The target is a putative bacterial regulatory protein of the MarR family, and the binder was a nanobody, numbered here sequentially along its chain. All structures and outcomes below were computed, and real binding may differ.

Target: MDPTAENLAVTIANECLAGKARRLSRVITGIYDRALMPFGIKINQASILVFLSRTGEASPGDIVNRLQMEKSTVSRNVDRMRKSGWIEVVERGGRGGQLLRITPAGQKLLVDSHPHWQQAQEKAQALLGAEGSDSLRLLAERIR

Starting nanobody: EVQLVESGGGLVQAGGSLRLSCVASGITISGNFLAWYRQPPGNERDWVATIYEEELFYADSVKGRFTVSRDNAKNTLYLQMNSLEPEDTATYYCWDKEEAIWGQGTLVTVSS

Predicted structure:
Amino acid sequence: MDPTAENLAVTIANECLAGKARRLSRVITGIYDRALMPFGIKINQASILVFLSRTGEASPGDIVNRLQMEKSTVSRNVDRMRKSGWIEVVERGGRGGQLLRITPAGQKLLVDSHPHWQQAQEKAQALLGAEGSDSLRLLAERIR
Amino acid sequence: EVQLVESGGGLVQAGGSLRLSCVASGITISGNFLAWYRQPPGNERDWVATIYEEELFYADSVKGRFTVSRDNAKNTLYLQMNSLEPEDTATYYCWDKEEAIWGQGTLVTVSS
């Protein structure tokens, strides 16, 4: 192994902000995904449902922009949740060709899964600590 | 065409037992994420139980009384319901997460 390449690999492994953010994301979302698993949803899907519940109606483009999710990922998740009866299409249309709304069944799913979300929240807070949790909230607000 | 068909519902006295079946066609259920939900009269669907690979999960209201299982050879998901209570009265649906499909449901009525 070239010693220069080995030194660069060590530096990147220890200092890359992208690597740290990605690992933090996987660990944290894994806690929530595990807690929500009995309901067959992941935290990203629950986030879509929360967004729709708050806005009333939104396009797939609105979801992409608000949640910083890839367009193809949003499309697949919306299609699956629509087929499962948690989201419905509103015929008024808009940018992207459709508006979406959470159904009463989707709202019930959020209510039923909330205690599991609370357990995940407590576990994530314990992992991050008070300062870690506060810093994460502040950083998330900054990147809006 | 992928279909899920529930059966085994009916009228039963409180304290009794029933076994529900959900037969899948058009897919093989081995390893799939499968769940039972129930819809009480006038209400939305409530989660009951989930089986994924070898893991089993139950709603608090049914723990110790209900058992979810699958028979891969028969391509069938089961829900064994023991110690039934009037509050268990509902239409029971199976759900496959991968295909995002529901069965048509089977009615369970528990009389006091």

The site was mostly helical. It comprised the target's Arg34 and the stretch Met37, Pro38, Phe39 and Gly40, a patch formed by Arg80, Lys83, Ser84 and Trp86, and an edge around Pro104 and Lys108. Each variant was compared with the reference, the best design up to that point, initially the starting nanobody.

The first variant combined Lys97→Glu and Glu98→Tyr in CDR3, and its predicted affinity fell sharply. Lys97 had rested against the target's Gly40, while Glu98 only grazed Arg80. The variant could not be placed reliably on the target, so the charge reversal and the added ring could not be judged separately.

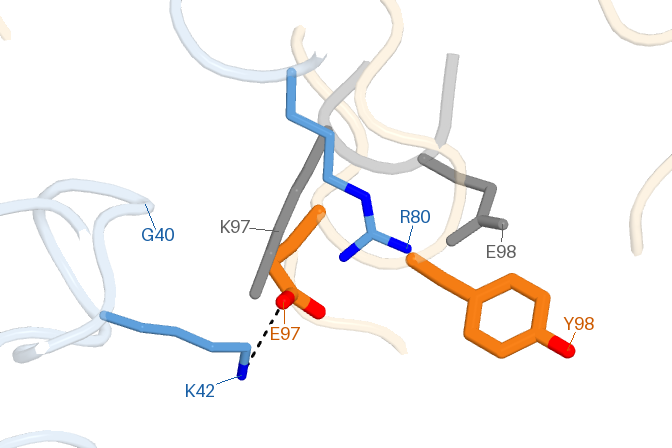
Lys97→Glu and Glu98→Tyr beside the target's Gly40, Lys42 and Arg80, with old side chains gray, new ones orange and target residues blue. Each close-up shows one of several predicted models, with close polar atoms joined by dashes; the text counts only contacts that most of the models share.

Tyr52→Arg, in CDR2, was predicted to bind far more weakly. The tyrosine had packed against the target's Met37, and with arginine no dependable pose emerged. A long, positive side chain may be ill suited to a spot beside a nonpolar methionine and near the target's Arg34.

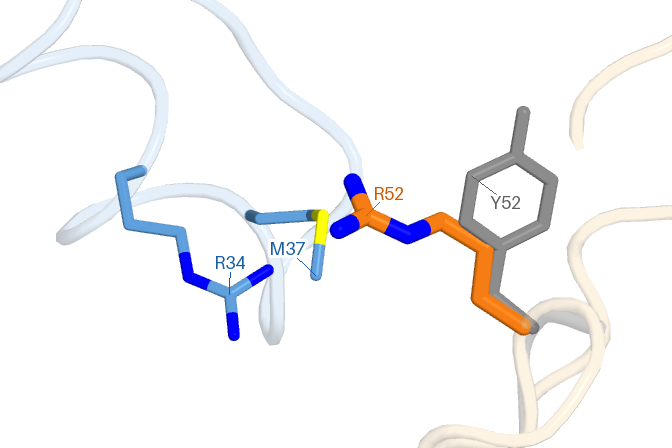
Tyr52→Arg, laid onto the reference pose, with the target's Arg34 and Met37.

Glu55→Gln together with Glu98→Tyr came out far behind in the prediction. Glu55 of CDR2 had formed a salt bridge with the target's Arg34, which neutral glutamine cannot do. The pose became uncertain, however, and the tyrosine near Arg80 could equally have been responsible.

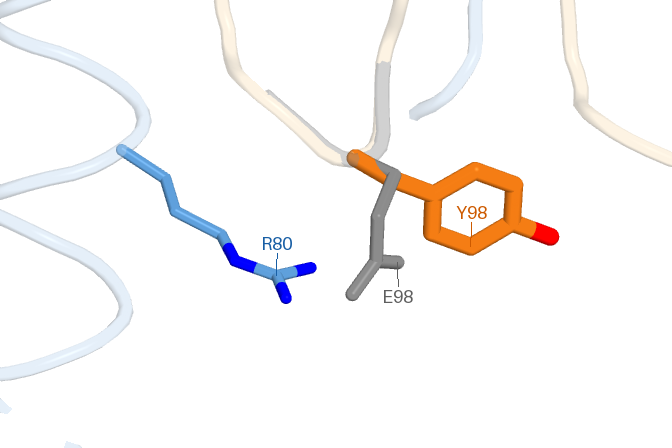
Glu98→Tyr, laid onto the reference pose, with the target's Arg80.

With Phe33→Ile in CDR1 and Phe57→Arg in CDR2, predicted binding was much worse. Phe33 had covered the target from Met37 to Gly40, and Phe57 had lain against Met37 and Pro38. Losing both rings while bringing a charge to this nonpolar surface may explain why no convincing complex was found.

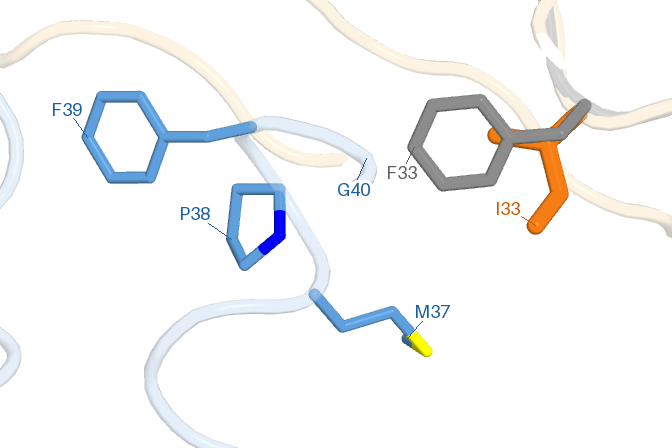
Phe33→Ile, laid onto the reference pose, with the target's Met37, Pro38, Phe39 and Gly40.

Pairing Tyr52→Gly with Ala100→Thr also lowered predicted affinity greatly. Glycine removed the side chain that had met the target's Met37, and threonine added a branch where Ala100 of CDR3 had touched Lys83. The binding position was unresolved, and either replacement could have caused the loss.

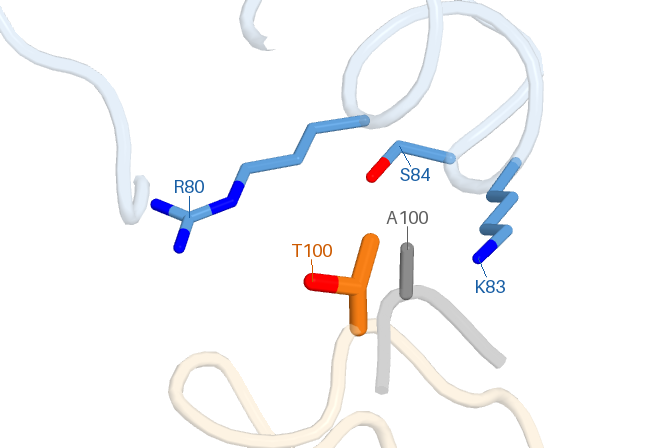
Ala100→Thr with the target's Arg80, Lys83 and Ser84.

The variant carrying Phe33→Arg and Phe57→Ile was predicted to bind much more weakly. It again removed both rings from the target's Met37 and Pro38, this time with the charge at position 33, and again gave no trustworthy pose. Arginine is probably costly to bury here, although neither variant isolated it.

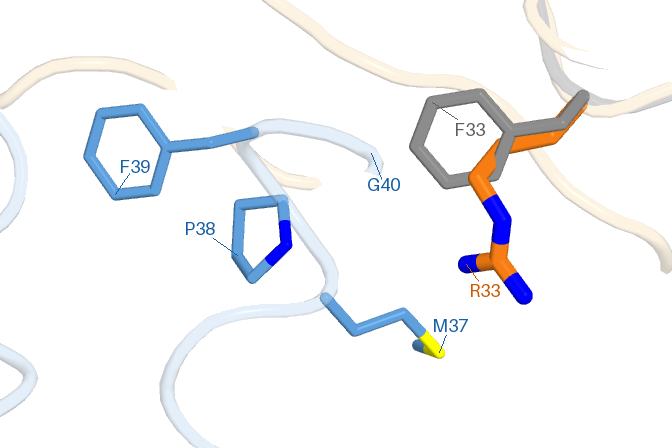
Phe33→Arg, laid onto the reference pose, with the target's Met37, Pro38, Phe39 and Gly40.

Tyr52→Val with Lys97→Arg left predicted affinity about level. Arg97 kept the positive charge and lay on the target's Gly40, as lysine had. The shorter Val52 made no consistent contact, and the binder's Glu55 lost its salt bridge to Arg34. Those contacts were apparently dispensable in this setting, or arginine made up for them. The reference stayed unchanged.

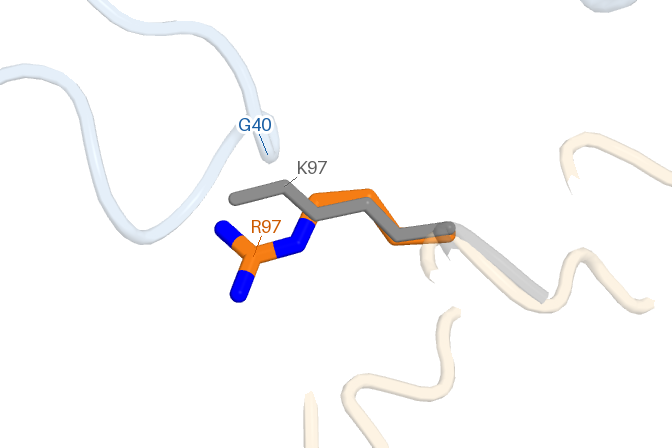
Lys97→Arg with the target's Gly40.

Trp95→Leu, in CDR3, fell far behind in the prediction. The tryptophan had packed against the target's Gly40, Ser84 and Trp86 and hydrogen-bonded to Ser84, linking two parts of the site. Leucine has neither that broad face nor a side-chain donor, which plausibly explains why the variant found no settled position.

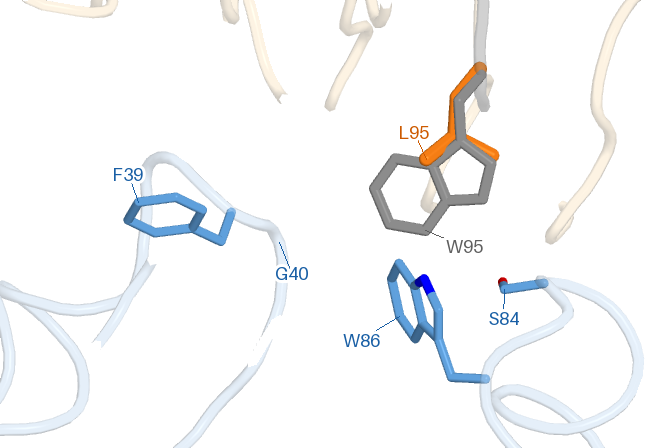
Trp95→Leu, laid onto the reference pose, with the target's Phe39, Gly40, Ser84 and Trp86.

Tyr52→His with Lys97→Arg was predicted to bind more tightly, and both replacements entered the reference. His52 only brushed the target's Met37, and Arg97 still lay on Gly40, so the contacts did not explain the gain. The earlier valine variant also carried Arg97, which suggests that histidine suited position 52 better than valine. Against the start, neither replacement could be credited alone.

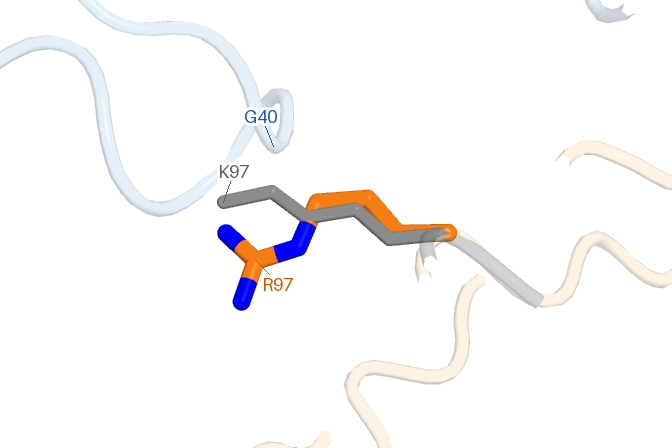
Lys97→Arg, here made alongside Tyr52→His, with the target's Gly40.

After Phe33→Tyr, predicted affinity fell. The added hydroxyl allowed hydrogen bonding to the target's backbone from Met37 to Gly40, but packing against Pro38 and Phe39 disappeared, and the binder's Trp102 no longer packed on Ser84. A buried hydroxyl must give up its bonds to water, and here it may also have disturbed the neighboring fit.

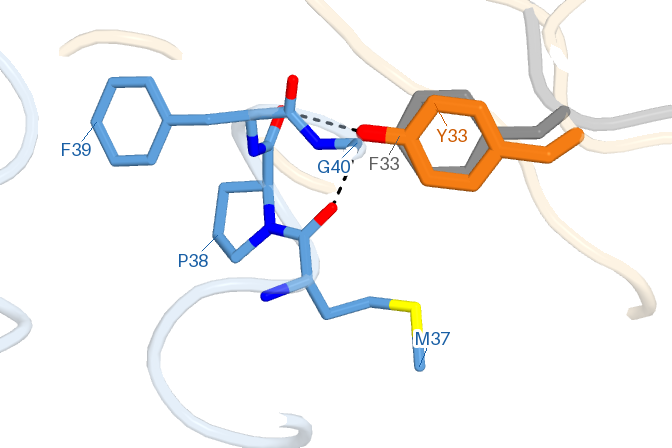
Phe33→Tyr with the target's Met37, Pro38, Phe39 and Gly40.

Thr50→Val and Ala100→His together were predicted to bind far worse. Thr50 of CDR2 had packed on the target's Pro38 and hydrogen-bonded to its backbone, and valine has a similar shape without the hydroxyl. Histidine meanwhile put a ring where alanine had met Lys83. No reliable pose remained to tell these effects apart.

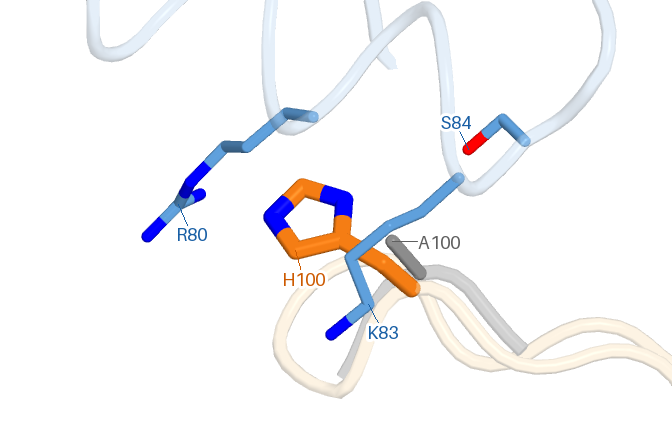
Ala100→His, laid onto the reference pose, with the target's Arg80, Lys83 and Ser84.

Glu98→Asp produced a large drop in predicted affinity. It kept the charge and shortened a side chain that had scarcely reached the target's Arg80, yet the complex could no longer be modelled with confidence. So faint a contact does not account for this, and an effect on the shape of CDR3 is only a possibility.

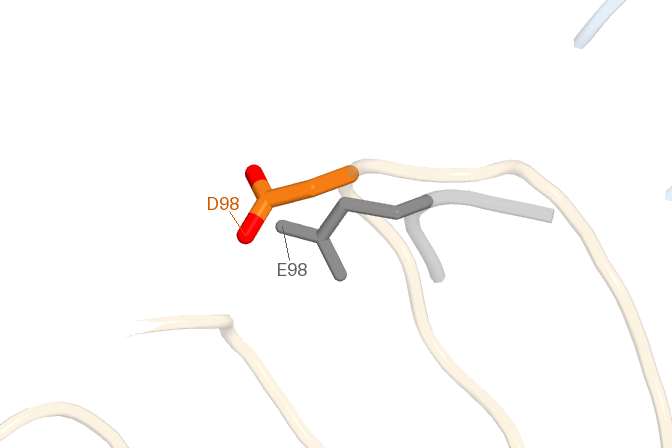
Ala-sized and larger neighbors aside, Glu98→Asp is shown with no target residue close enough to be drawn.

Ala100→Leu came out far behind the reference in the prediction. Alanine had fitted against the target's Lys83 with just a methyl group, whereas leucine gave no credible pose. The space beside this helix was probably too tight for it.

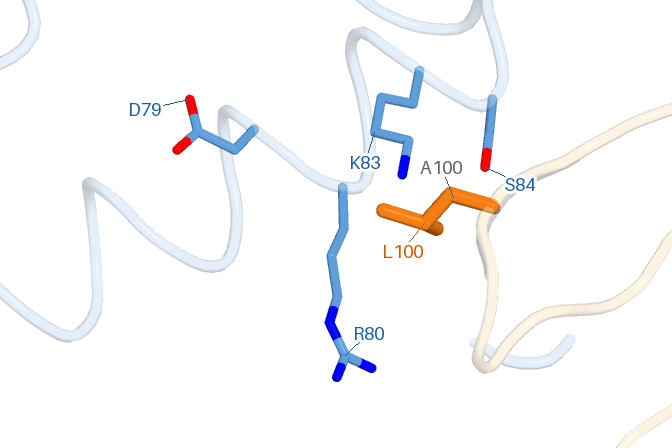
Ala100→Leu, laid onto the reference pose, with the target's Asp79, Arg80, Lys83 and Ser84.

Ala100→Val was predicted to bind more weakly, though the loss was less severe. Valine reached the target's Arg80 and Ser84 as well as Lys83. However, the binder's Trp95 lost both its hydrogen bond and its packing with Ser84, and Phe33 lost contact with Phe39. The extra bulk seems to have displaced more useful contacts, consistent with the poor showing of every larger residue tried here.

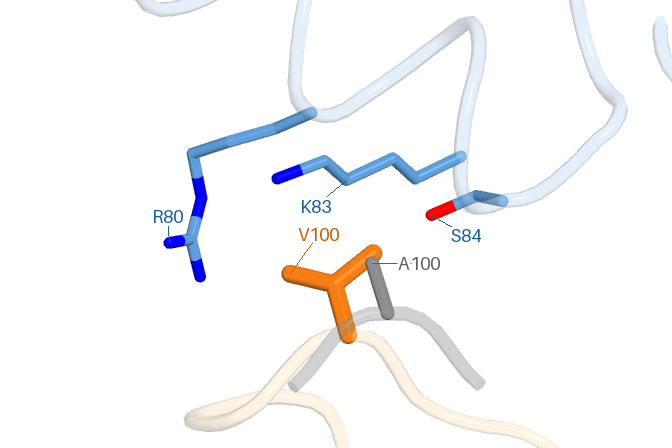
Ala100→Val with the target's Arg80, Lys83 and Ser84.

With Phe33→Leu, predicted affinity rose, and this variant became the reference. Leucine kept the packing on the target's Met37 and Gly40 but gave up Pro38 and Phe39. The binder's Arg97 also came near the like-charged Arg80, so the contacts offered no clear reason for the gain. Given the tyrosine result, a compact, nonpolar side chain may simply sit more comfortably here. Isoleucine had been tried only alongside Phe57→Arg, so it remained an open question.

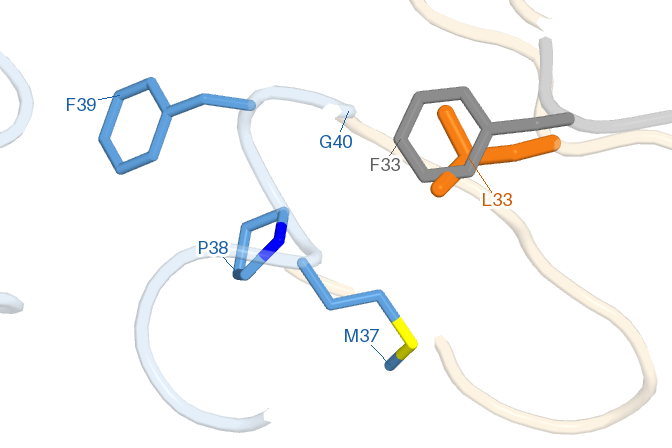
Phe33→Leu with the target's Met37, Pro38, Phe39 and Gly40.

This was the best design overall, carrying Phe33→Leu, Tyr52→His and Lys97→Arg. It was predicted to bind far better than the start, with moderate confidence in the modelled interface.

Final nanobody: EVQLVESGGGLVQAGGSLRLSCVASGITISGNLLAWYRQPPGNERDWVATIHEEELFYADSVKGRFTVSRDNAKNTLYLQMNSLEPEDTATYYCWDREEAIWGQGTLVTVSS

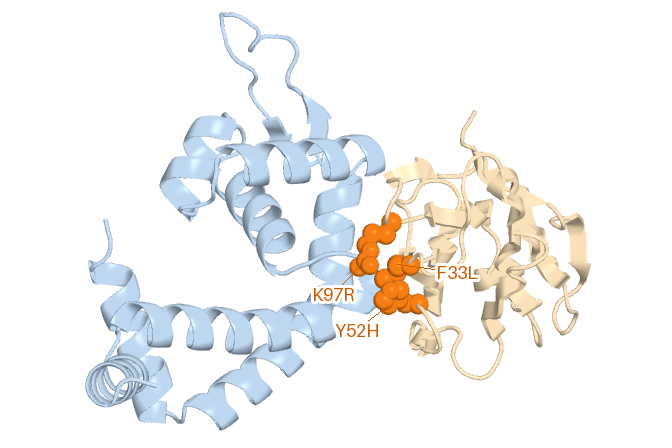
The final complex, with the target pale blue, the binder pale orange and the side chains that differ from the start as orange spheres.

For this target, the predictions favored nonpolar cover over Met37 to Gly40, supplied by the binder's Leu33, Trp47 and Phe57, with Trp47 and Thr50 hydrogen-bonding to the backbone of Pro38. They favored a large aromatic donor, Trp95, against the target's Gly40, Ser84 and Trp86, with the binder's Trp102 also engaging Ser84. The binder's Glu55 and Asp46 paired with the target's Arg34 and Lys108, and its Glu44 packed on Pro104 and Lys108, although none of these was tested alone. Histidine at binder position 52 and arginine at 97 were favored as a pair, with Arg97 lying on the target's Gly40 and making a backbone hydrogen bond with Arg80. Position 98 did best as glutamate, and position 100 as a small alanine.

The predictions argued against extra bulk at binder position 100, tyrosine at 33, arginine at 52, leucine at 95 and aspartate at 98, and against replacing both rings at 33 and 57 with arginine and isoleucine. New contacts were not enough when they came at the expense of the packing around the target's Ser84.